# Changes to a minibinder against a bacterial RusA-like endodeoxyribonuclease

Target, RusA-like endodeoxyribonuclease: MPIIPFEFLISRRPVSLQAKPKGLNEWKNFVRSEAEKFWKGDSPIKVSYLQLTLVYICSDDSPPDTDNIIKPIQDALIGLVYEDDNLVLDVDSHRRFMSDPIDITNLPLLLREGAIIGEECVYVKVSESQPLEQYL

Starting binder: GIEEATKEALRFIYGDVGEKGDFKNLFPVFRRVRKVFKDEIDEAEESGDYERARYVESKWEALKDYSRVEVEYYVQEAKQ

The two are predicted to dock like this:
């Protein structure tokens, strides 16, 4: 199987980039630990340019902002999924509230499984970057 | 209780008689259902009834496993 797209699910509220260093480091370690369960590559990606996609399904109770969850997760994957985050050219980050309708029928399998777990979750995908015009 | 929570989760997957499941609201339903199971586990542990706690936990895991399979079945049916 190809190594990318690589997908995994984190069933926990993400920690904001603005959090205290201890909590942020614990979060990054947790993210890496969860990613390791799914990662099938022999070594980090060294040359492909990549897109990072995040979908955060949150509760109403003061969730972290969409932009503040990106960098901690992106950084946690350095040295596991990709050698350096300068390979990540595209970032696509979405936040949705559980209290709003979310039709799961056309969502990725892991995100559909996230609905069953009963916790906030972050779906993470690392895929090959596309030509710029496909994002516009 | 956990029996009623289980029925509620399954109702959203299968739907009521003559209706289809509600695949737009699974996230909040399962969050609510999980809380019912967790509260029962916590209560059992606080009272020292660890056998009950393990039983409730096993029922939660079974509900998740069953729901995952059933949701996928009906999602694939809906895509045809």
């Amino acid at each position: 199987m190809p190594i990318i797209p690589f997908e995994f699910l984190i069933s926990r509220r993400p920690v904001s980039l603005q959090a205290k260093p201890k909590g942020l480091n614990e979060w990054k370690n947790f993210v890496r630990s969860e990613a390791e369960k799914f990662w099938k590559g022999d070594s980090p990606i060294k040359v492909s340019y990549l897109q990072l996609t995040l979908v955060y399904i949150c509760s109403d109770d003061s969730p972290p902002d969409t932009d503040n969850i990106i960098k901690p997760i992106q950084d946690a994957l350095i040295g596991l999924v990709y050698e350096d985050d300068n390979l990540v050219l595209d970032v696509d980050s979405h936040r949705r509230f559980m209290s709003d309708p979310i039709d799961i029928t056309n969502l990725p399998l892991l995100l559909r499984e996230g609905a069953i777990i009963g916790e906030e979750c972050v779906y993470v995908k690392v895929s090959e970057s596309q030509p710029l015009e496909q994002y516009l | 209780g956990i029996e009623e929570a289980t029925k509620e989760a399954l109702r959203f997957i299968y739907g009521d008689v003559g209706e289809k499941g509600d695949f737009k609201n699974l996230f909040p339903v399962f969050r609510r259902v999980r809380k019912v199971f967790k509260d029962e586990i916590d209560e059992a542990e606080e009272s020292g009834d660890y056998e009950r706690a393990r039983y409730v936990e096993s029922k939660w895991e079974a509900l998740k496993d069953y729901s995952r399979v059933e949701v996928e079945y009906y999602v694939q049916e809906a895509k045809q």

All structures and effects on binding here are computed predictions, not measurements.

## Trial 1: Pro28Ile

Problem: Does Pro28Ile send predicted binding up, down or flat against the template (the best design so far, initially the starting binder)?

Solution: Flat, so the template stays. In helix 2, Pro28 rests against target Met98, while isoleucine meets target Ser99, Asp100 and Pro101 instead. The trade appears even.

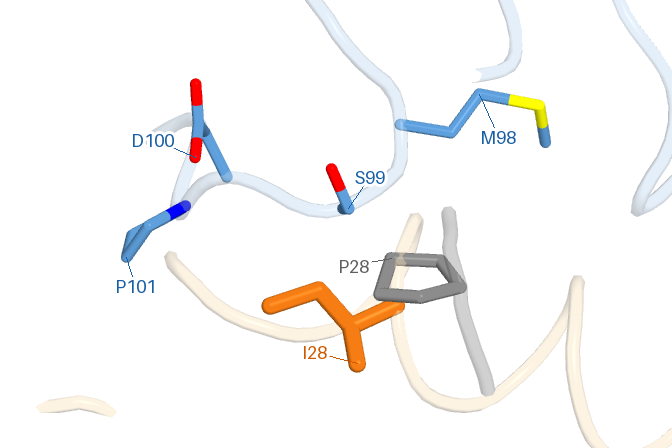
Pro28Ile beside target Met98 to Pro101, with the old side chain gray, the new one orange and target residues blue. Throughout, dashed lines are the polar contacts of just the one model drawn; a bond that most other predictions lack is treated as absent in the text.

## Trial 2: Phe23Thr

Problem: Is any binding penalty predicted from Phe23Thr?

Solution: None, and no bonus either, so Phe23 stays. Threonine gives up this loop position's packing against target Ile104, but keeps their backbone hydrogen bond and adds a hydrogen bond to target Asp103, which may compensate.

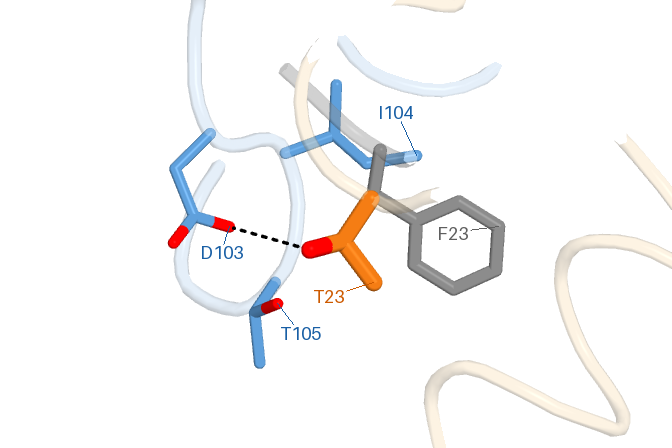
Phe23Thr beside target Asp103, Ile104 and Thr105.

## Trial 3: Phe30Arg and Ser67Phe

Problem: Do Phe30Arg and Ser67Phe bring stronger predicted binding than the template's?

Solution: No, it weakens greatly, and neither is kept. Phe30 in helix 2 and Ser67 in helix 3 both lie against target Ile116. The variant cannot be placed reliably, so contacts offer no explanation. Charge or added bulk may suit this hydrophobic spot poorly.

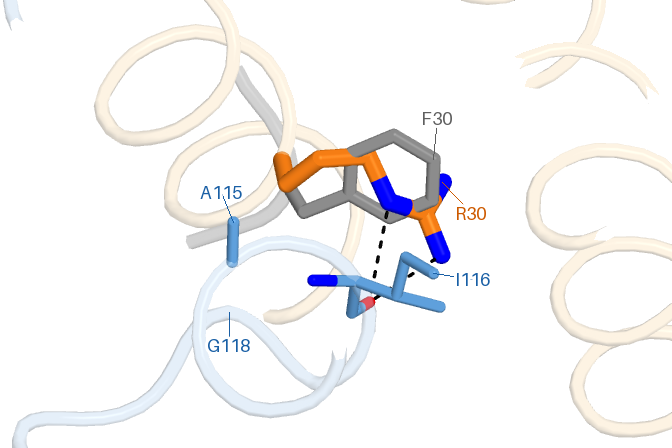
Phe30Arg near target Ala115, Ile116 and Gly118.

## Trial 4: Phe30Ile and Arg68Pro

Problem: What's the verdict on Phe30Ile with Arg68Pro?

Solution: Unfavourable, with far weaker predicted binding, so both are dropped. The template's Phe30 meets target Ile116 and its Arg68 meets target Glu113, but the variant's position is uncertain. Proline lacks a backbone amide hydrogen and could disrupt helix 3, though losing the aromatic ring may also matter.

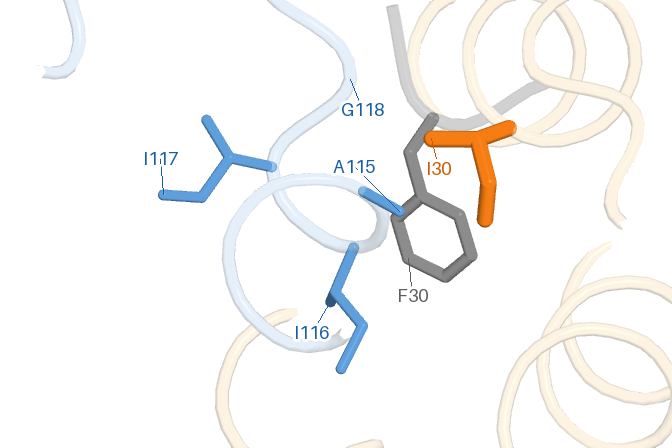
Phe30Ile near target Ala115 to Gly118.

## Trial 5: Lys64Arg

Problem: Is binding lost with Lys64Arg?

Solution: No, it's predicted to be preserved, and the template stays. Arginine keeps the positive charge in helix 3 but only grazes target Ile116, where lysine packs. Elsewhere, target Glu119 gains a salt bridge with binder Lys38 and loses packing from binder Arg34.

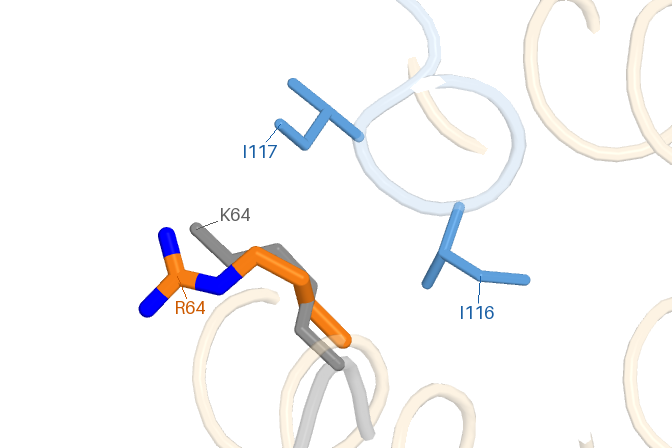
Lys64Arg beside target Ile116 and Ile117.

## Trial 6: Val71Tyr

Problem: With Val71Tyr, would you expect a stronger or weaker binder?

Solution: Weaker, by prediction, so valine stays. Val71 in helix 3 only brushes target Ile104 and Ile116. Tyrosine presses against both and against target Arg112, hydrogen bonding to its backbone. However, binder Phe27 loses its packing with Ile104, as does binder Ser67 with Ile116, suggesting that the large ring displaces its neighbours.

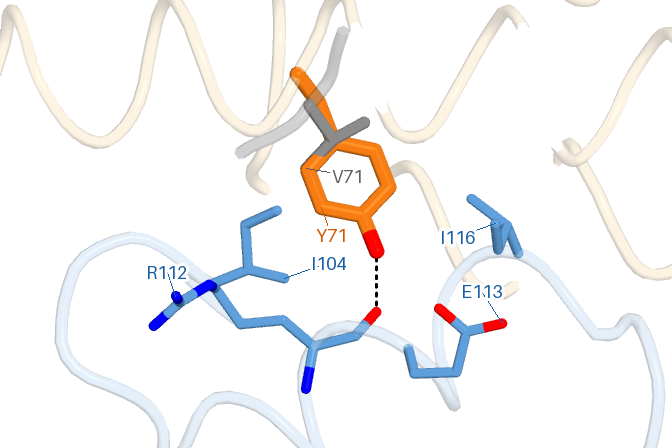
Val71Tyr among target Ile104, Arg112, Glu113 and Ile116.

## Trial 7: Phe27Trp and Glu72Arg

Problem: Up, down or flat: how do Phe27Trp and Glu72Arg affect predicted binding?

Solution: Sharply down, and neither is kept. Phe27 in helix 2 occupies a hydrophobic pocket that includes target Ile57, Met98, Ile102, Ile104 and Ala115. Tryptophan retains these contacts and also reaches target Leu111 and Cys121. In helix 3, the salt bridge from position 72 switches from target Arg112 to Glu113. Crowding or charge reversal could be responsible, but the trial cannot separate them.

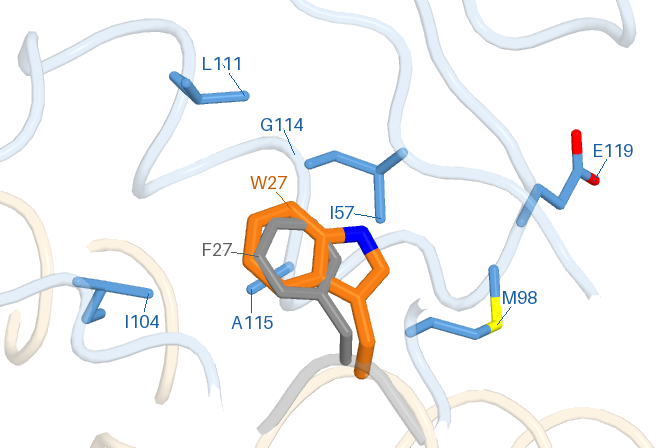
Phe27Trp among target Ile57, Met98, Ile104, Leu111 and Ala115.

## Trial 8: Val75Gln

Problem: Any binding penalty from Val75Gln?

Solution: Yes, a predicted penalty, so it is dropped. Val75 in helix 3 sits against target Thr105 and Arg112. Glutamine hydrogen bonds to the target backbone at Ile104 and Thr105 but no longer packs against Arg112, while binder Glu72 leaves target Leu109. The new bonds may not repay the cost of stripping water from an amide.

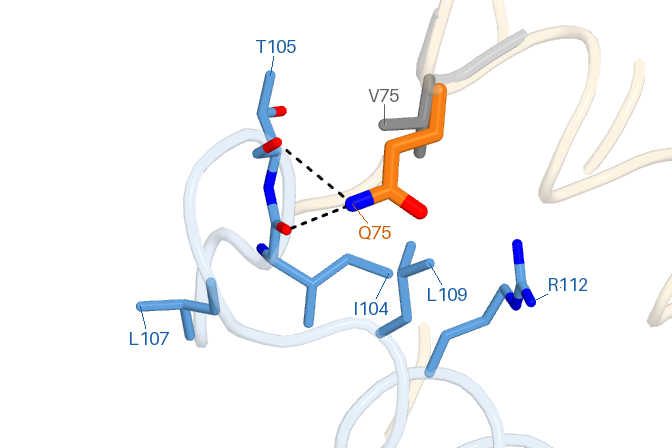
Val75Gln near target Ile104, Thr105, Leu109 and Arg112.

## Trial 9: Lys24Leu and Val75Gln

Problem: Do Lys24Leu and Val75Gln give stronger binding than the template's?

Solution: No, predicted binding weakens, and the template stays. In the loop, leucine reproduces lysine's contacts with target Pro101, Ile102 and Asp103. Gln75 again bonds to the target backbone, while binder Phe23 loses its backbone bond to target Ile104. Val75Gln is unfavourable alone, and leucine evidently does not rescue it.

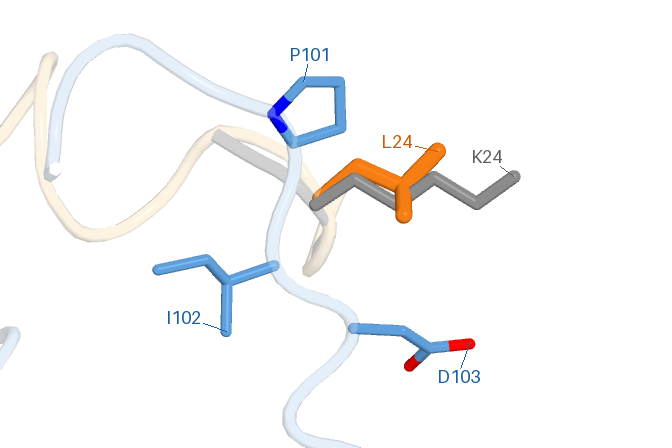
Lys24Leu beside target Pro101, Ile102 and Asp103.

## Trial 10: Asn25Val and Leu26Trp

Problem: What's the verdict on Asn25Val with Leu26Trp?

Solution: Unfavourable, with weaker modelled binding, so neither is kept. Loop position 25 loses its faint contact with target Pro101. In helix 2, tryptophan keeps leucine's contact with target Ile104 and extends to target Ile116. These contacts do not explain the decline.

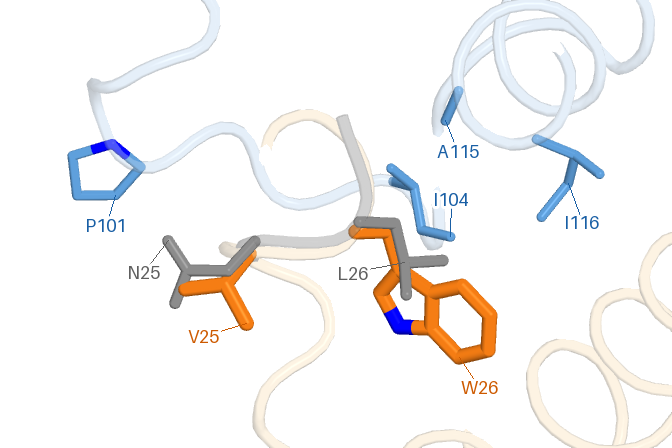
Asn25Val and Leu26Trp near target Pro101, Ile104 and Ile116.

## Trial 11: Phe27Asp and Lys79Phe

Problem: Is binding lost with Phe27Asp and Lys79Phe?

Solution: Yes, predicted binding declines steeply, and both are dropped. No dependable bound arrangement emerges. Lys79Phe removes a helix 3 positive charge near target Arg112, while Phe27Asp offers the hydrophobic pocket a short, charged side chain. The latter is the likelier cause, though it is not tested alone.

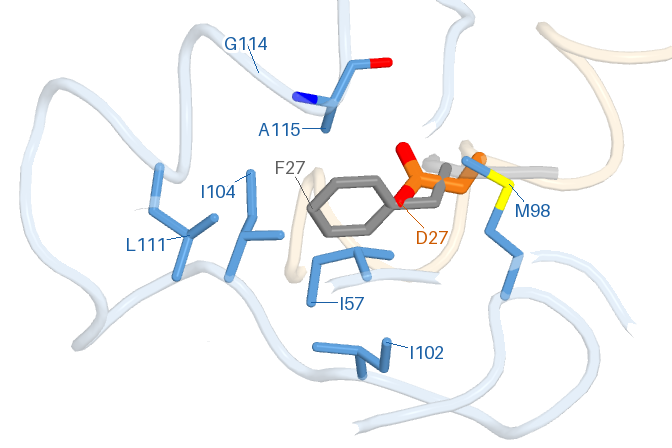
Phe27Asp, with the variant laid onto the template's pose, among target Ile57, Met98, Ile102 and Ile104.

## Trial 12: Ser67Ile and Glu72Gln

Problem: Would Ser67Ile with Glu72Gln make a stronger or weaker binder?

Solution: Much weaker, by prediction, so the template stays. Although larger than serine, Ile67 hardly reaches target Ile116. Neutral Gln72 loses the salt bridge to target Arg112 and the packing against target Leu109. Binder Phe23 and Phe27 also lose contacts with target Ile104. Either change could be responsible.

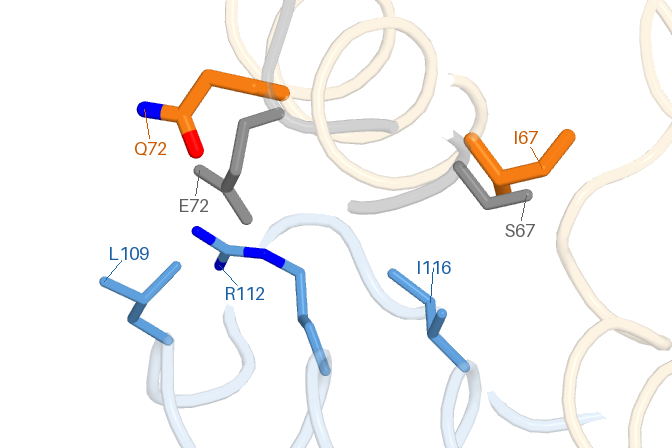
Ser67Ile and Glu72Gln near target Leu109, Arg112 and Ile116.

## Trial 13: Lys79Arg

Problem: Up, down or flat: where does Lys79Arg take predicted binding?

Solution: Flat, so lysine stays. Arginine adds a hydrogen bond to the backbone of target Thr105 but still holds a positive charge near target Arg112, which may limit any benefit.

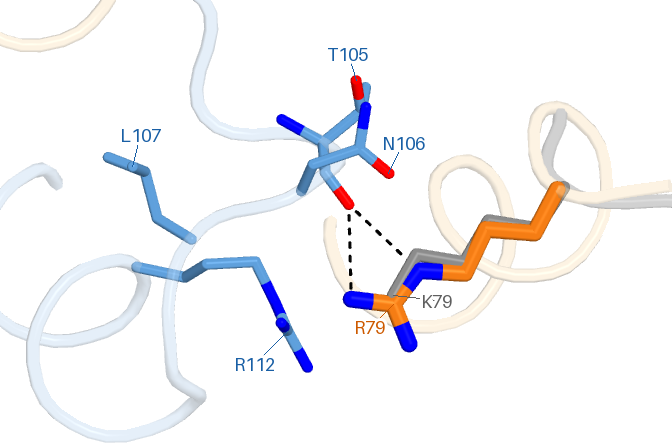
Lys79Arg near target Thr105, Asn106 and Arg112.

## Trial 14: Phe23Val

Problem: Any binding penalty from Phe23Val?

Solution: Yes, a computed penalty, so it is dropped. Valine still touches target Ile104, but their backbone hydrogen bond is absent. Threonine, similar in shape, keeps that bond, adds another and is tolerated, so hydrogen bonding may matter more here than size.

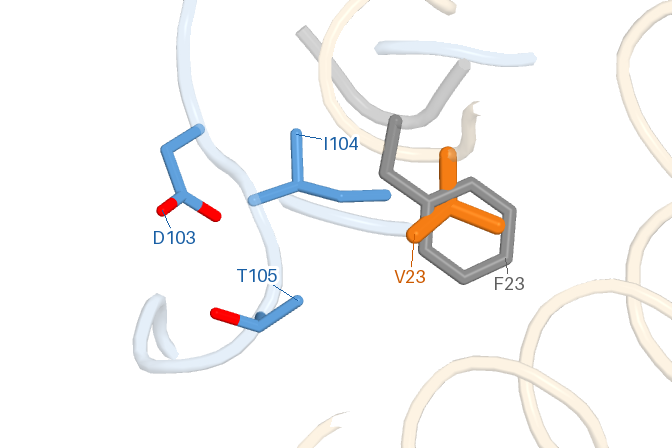
Phe23Val beside target Asp103, Ile104 and Thr105.

## Trial 15: Arg31Tyr

Problem: Does Arg31Tyr bring about stronger binding than the template's?

Solution: Yes, stronger binding is predicted, and this variant becomes the template. Arg31 in helix 2 leans on target Met98, whereas tyrosine also reaches target Ser59 and Glu119. Its rigid ring may cover this patch better. Binder Lys38 gains a salt bridge to Glu119, although binder Arg34 and Glu72 lose some packing.

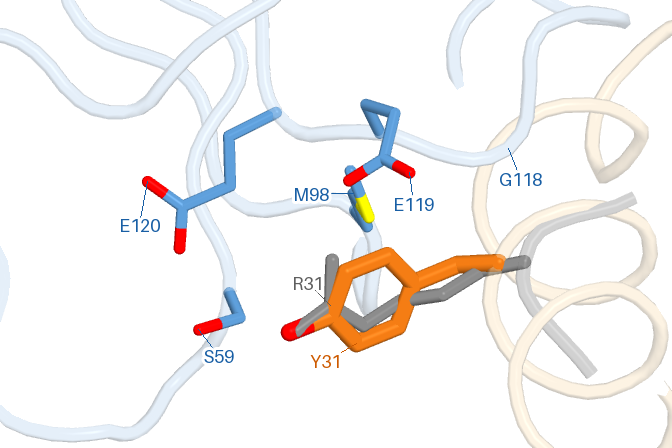
Arg31Tyr among target Ser59, Met98 and Glu119.

## Trial 16: Pro28Ser

Problem: What's the verdict on Pro28Ser?

Solution: Favourable: predicted binding improves, and Ser28 joins Tyr31 in the template. Both proline and serine touch target Met98, so contacts do not explain the gain. Removing proline may ease helix 2, but isoleucine brings no benefit in the earlier template, so small size or polarity may also count.

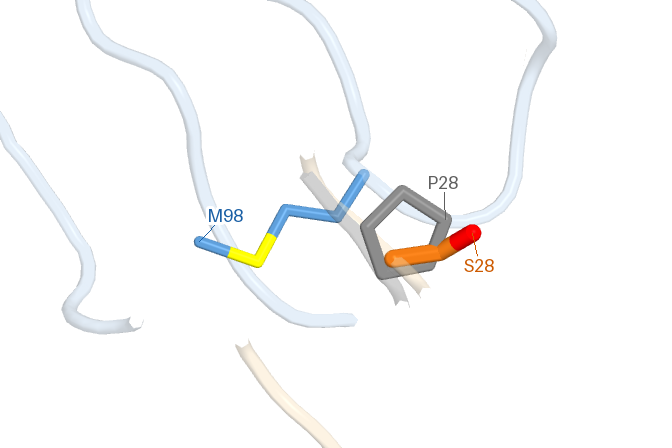
Pro28Ser beside target Met98.

## Trial 17: Lys64Ala and Arg68Phe

Problem: Is binding lost with Lys64Ala and Arg68Phe?

Solution: No, a gain is predicted, and both enter the template. Alanine largely gives up lysine's packing against target Ile116 and Ile117. Phenylalanine keeps arginine's contact with target Glu113 and adds target Leu109 and Ile116. Covering these hydrophobic side chains plausibly helps, but neither change is tested alone.

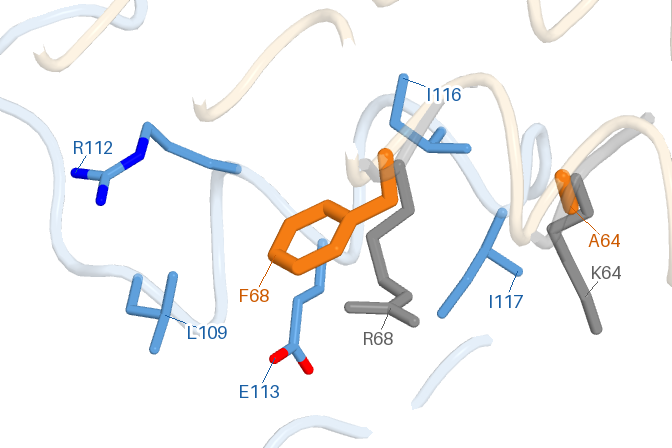
Lys64Ala and Arg68Phe near target Leu109, Glu113, Ile116 and Ile117.

## Trial 18: Phe27Met

Problem: With Phe27Met, would you expect a stronger or weaker binder?

Solution: Far weaker, by prediction, so phenylalanine stays. Methionine still reaches target Ile57, Ile102 and Ala115 but loses Met98, Ile104 and Leu111. Binder Tyr31 and Lys38 also lose contacts with target Glu119. Hydrophobicity alone seems insufficient for this pocket, which appears to suit a broad, rigid ring.

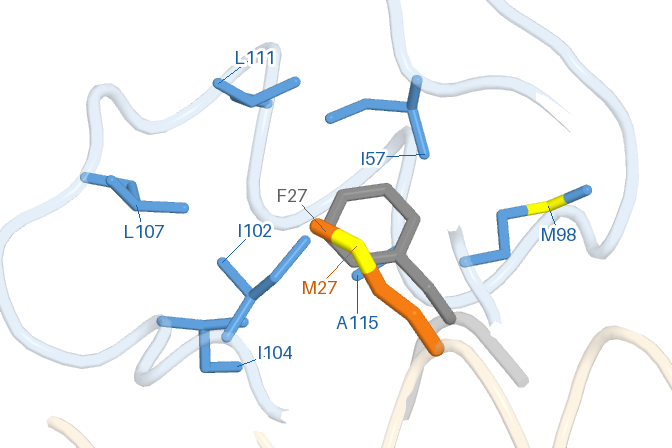
Phe27Met among target Ile57, Met98, Ile102, Ile104, Leu111 and Ala115.

## The resulting design

The best design carries Pro28Ser, Arg31Tyr, Lys64Ala and Arg68Phe. It is predicted to bind far better than the starting binder, with a confidently modelled interface.

Final binder: GIEEATKEALRFIYGDVGEKGDFKNLFSVFYRVRKVFKDEIDEAEESGDYERARYVESKWEALADYSFVEVEYYVQEAKQ

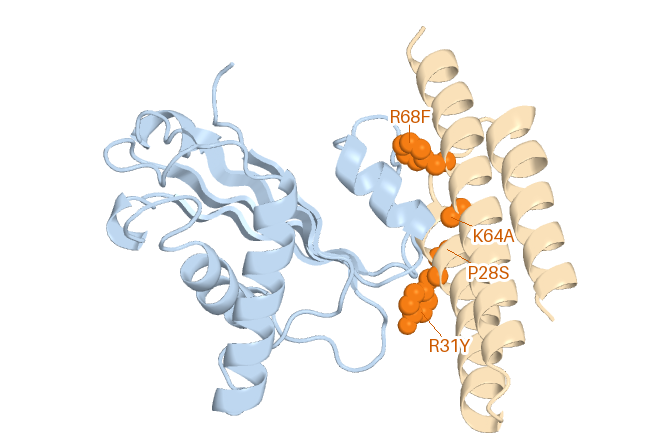
The whole final complex, with the target pale blue, the binder pale orange and side chains that differ from the start as orange spheres.

## What this target wants from a binder

In helix 2, the predictions favour phenylalanine at 27 for the target's hydrophobic pocket, serine at 28, and tyrosine at 31 across target Ser59, Met98 and Glu119. In helix 3, they favour phenylalanine at 68, paired with alanine at 64, covering target Leu109 and Ile116. Binder Phe30, Ser67 and Val71 also surround Ile116.

Polar contacts complete the modelled interface. Binder positions 23 and 24 form backbone hydrogen bonds with target Ile104 and Ile102. Binder Arg34 and Lys38 pair with target Glu119, and binder Glu72 with target Arg112.

The predictions argue against methionine at binder position 27, valine at 23, tyrosine at 71 and glutamine at 75. Replacing Phe30 or Glu72, enlarging Ser67, and putting proline at 68 or aspartate or tryptophan at 27 also look risky, though that evidence comes only from paired changes. Added contacts alone do not ensure better predicted binding.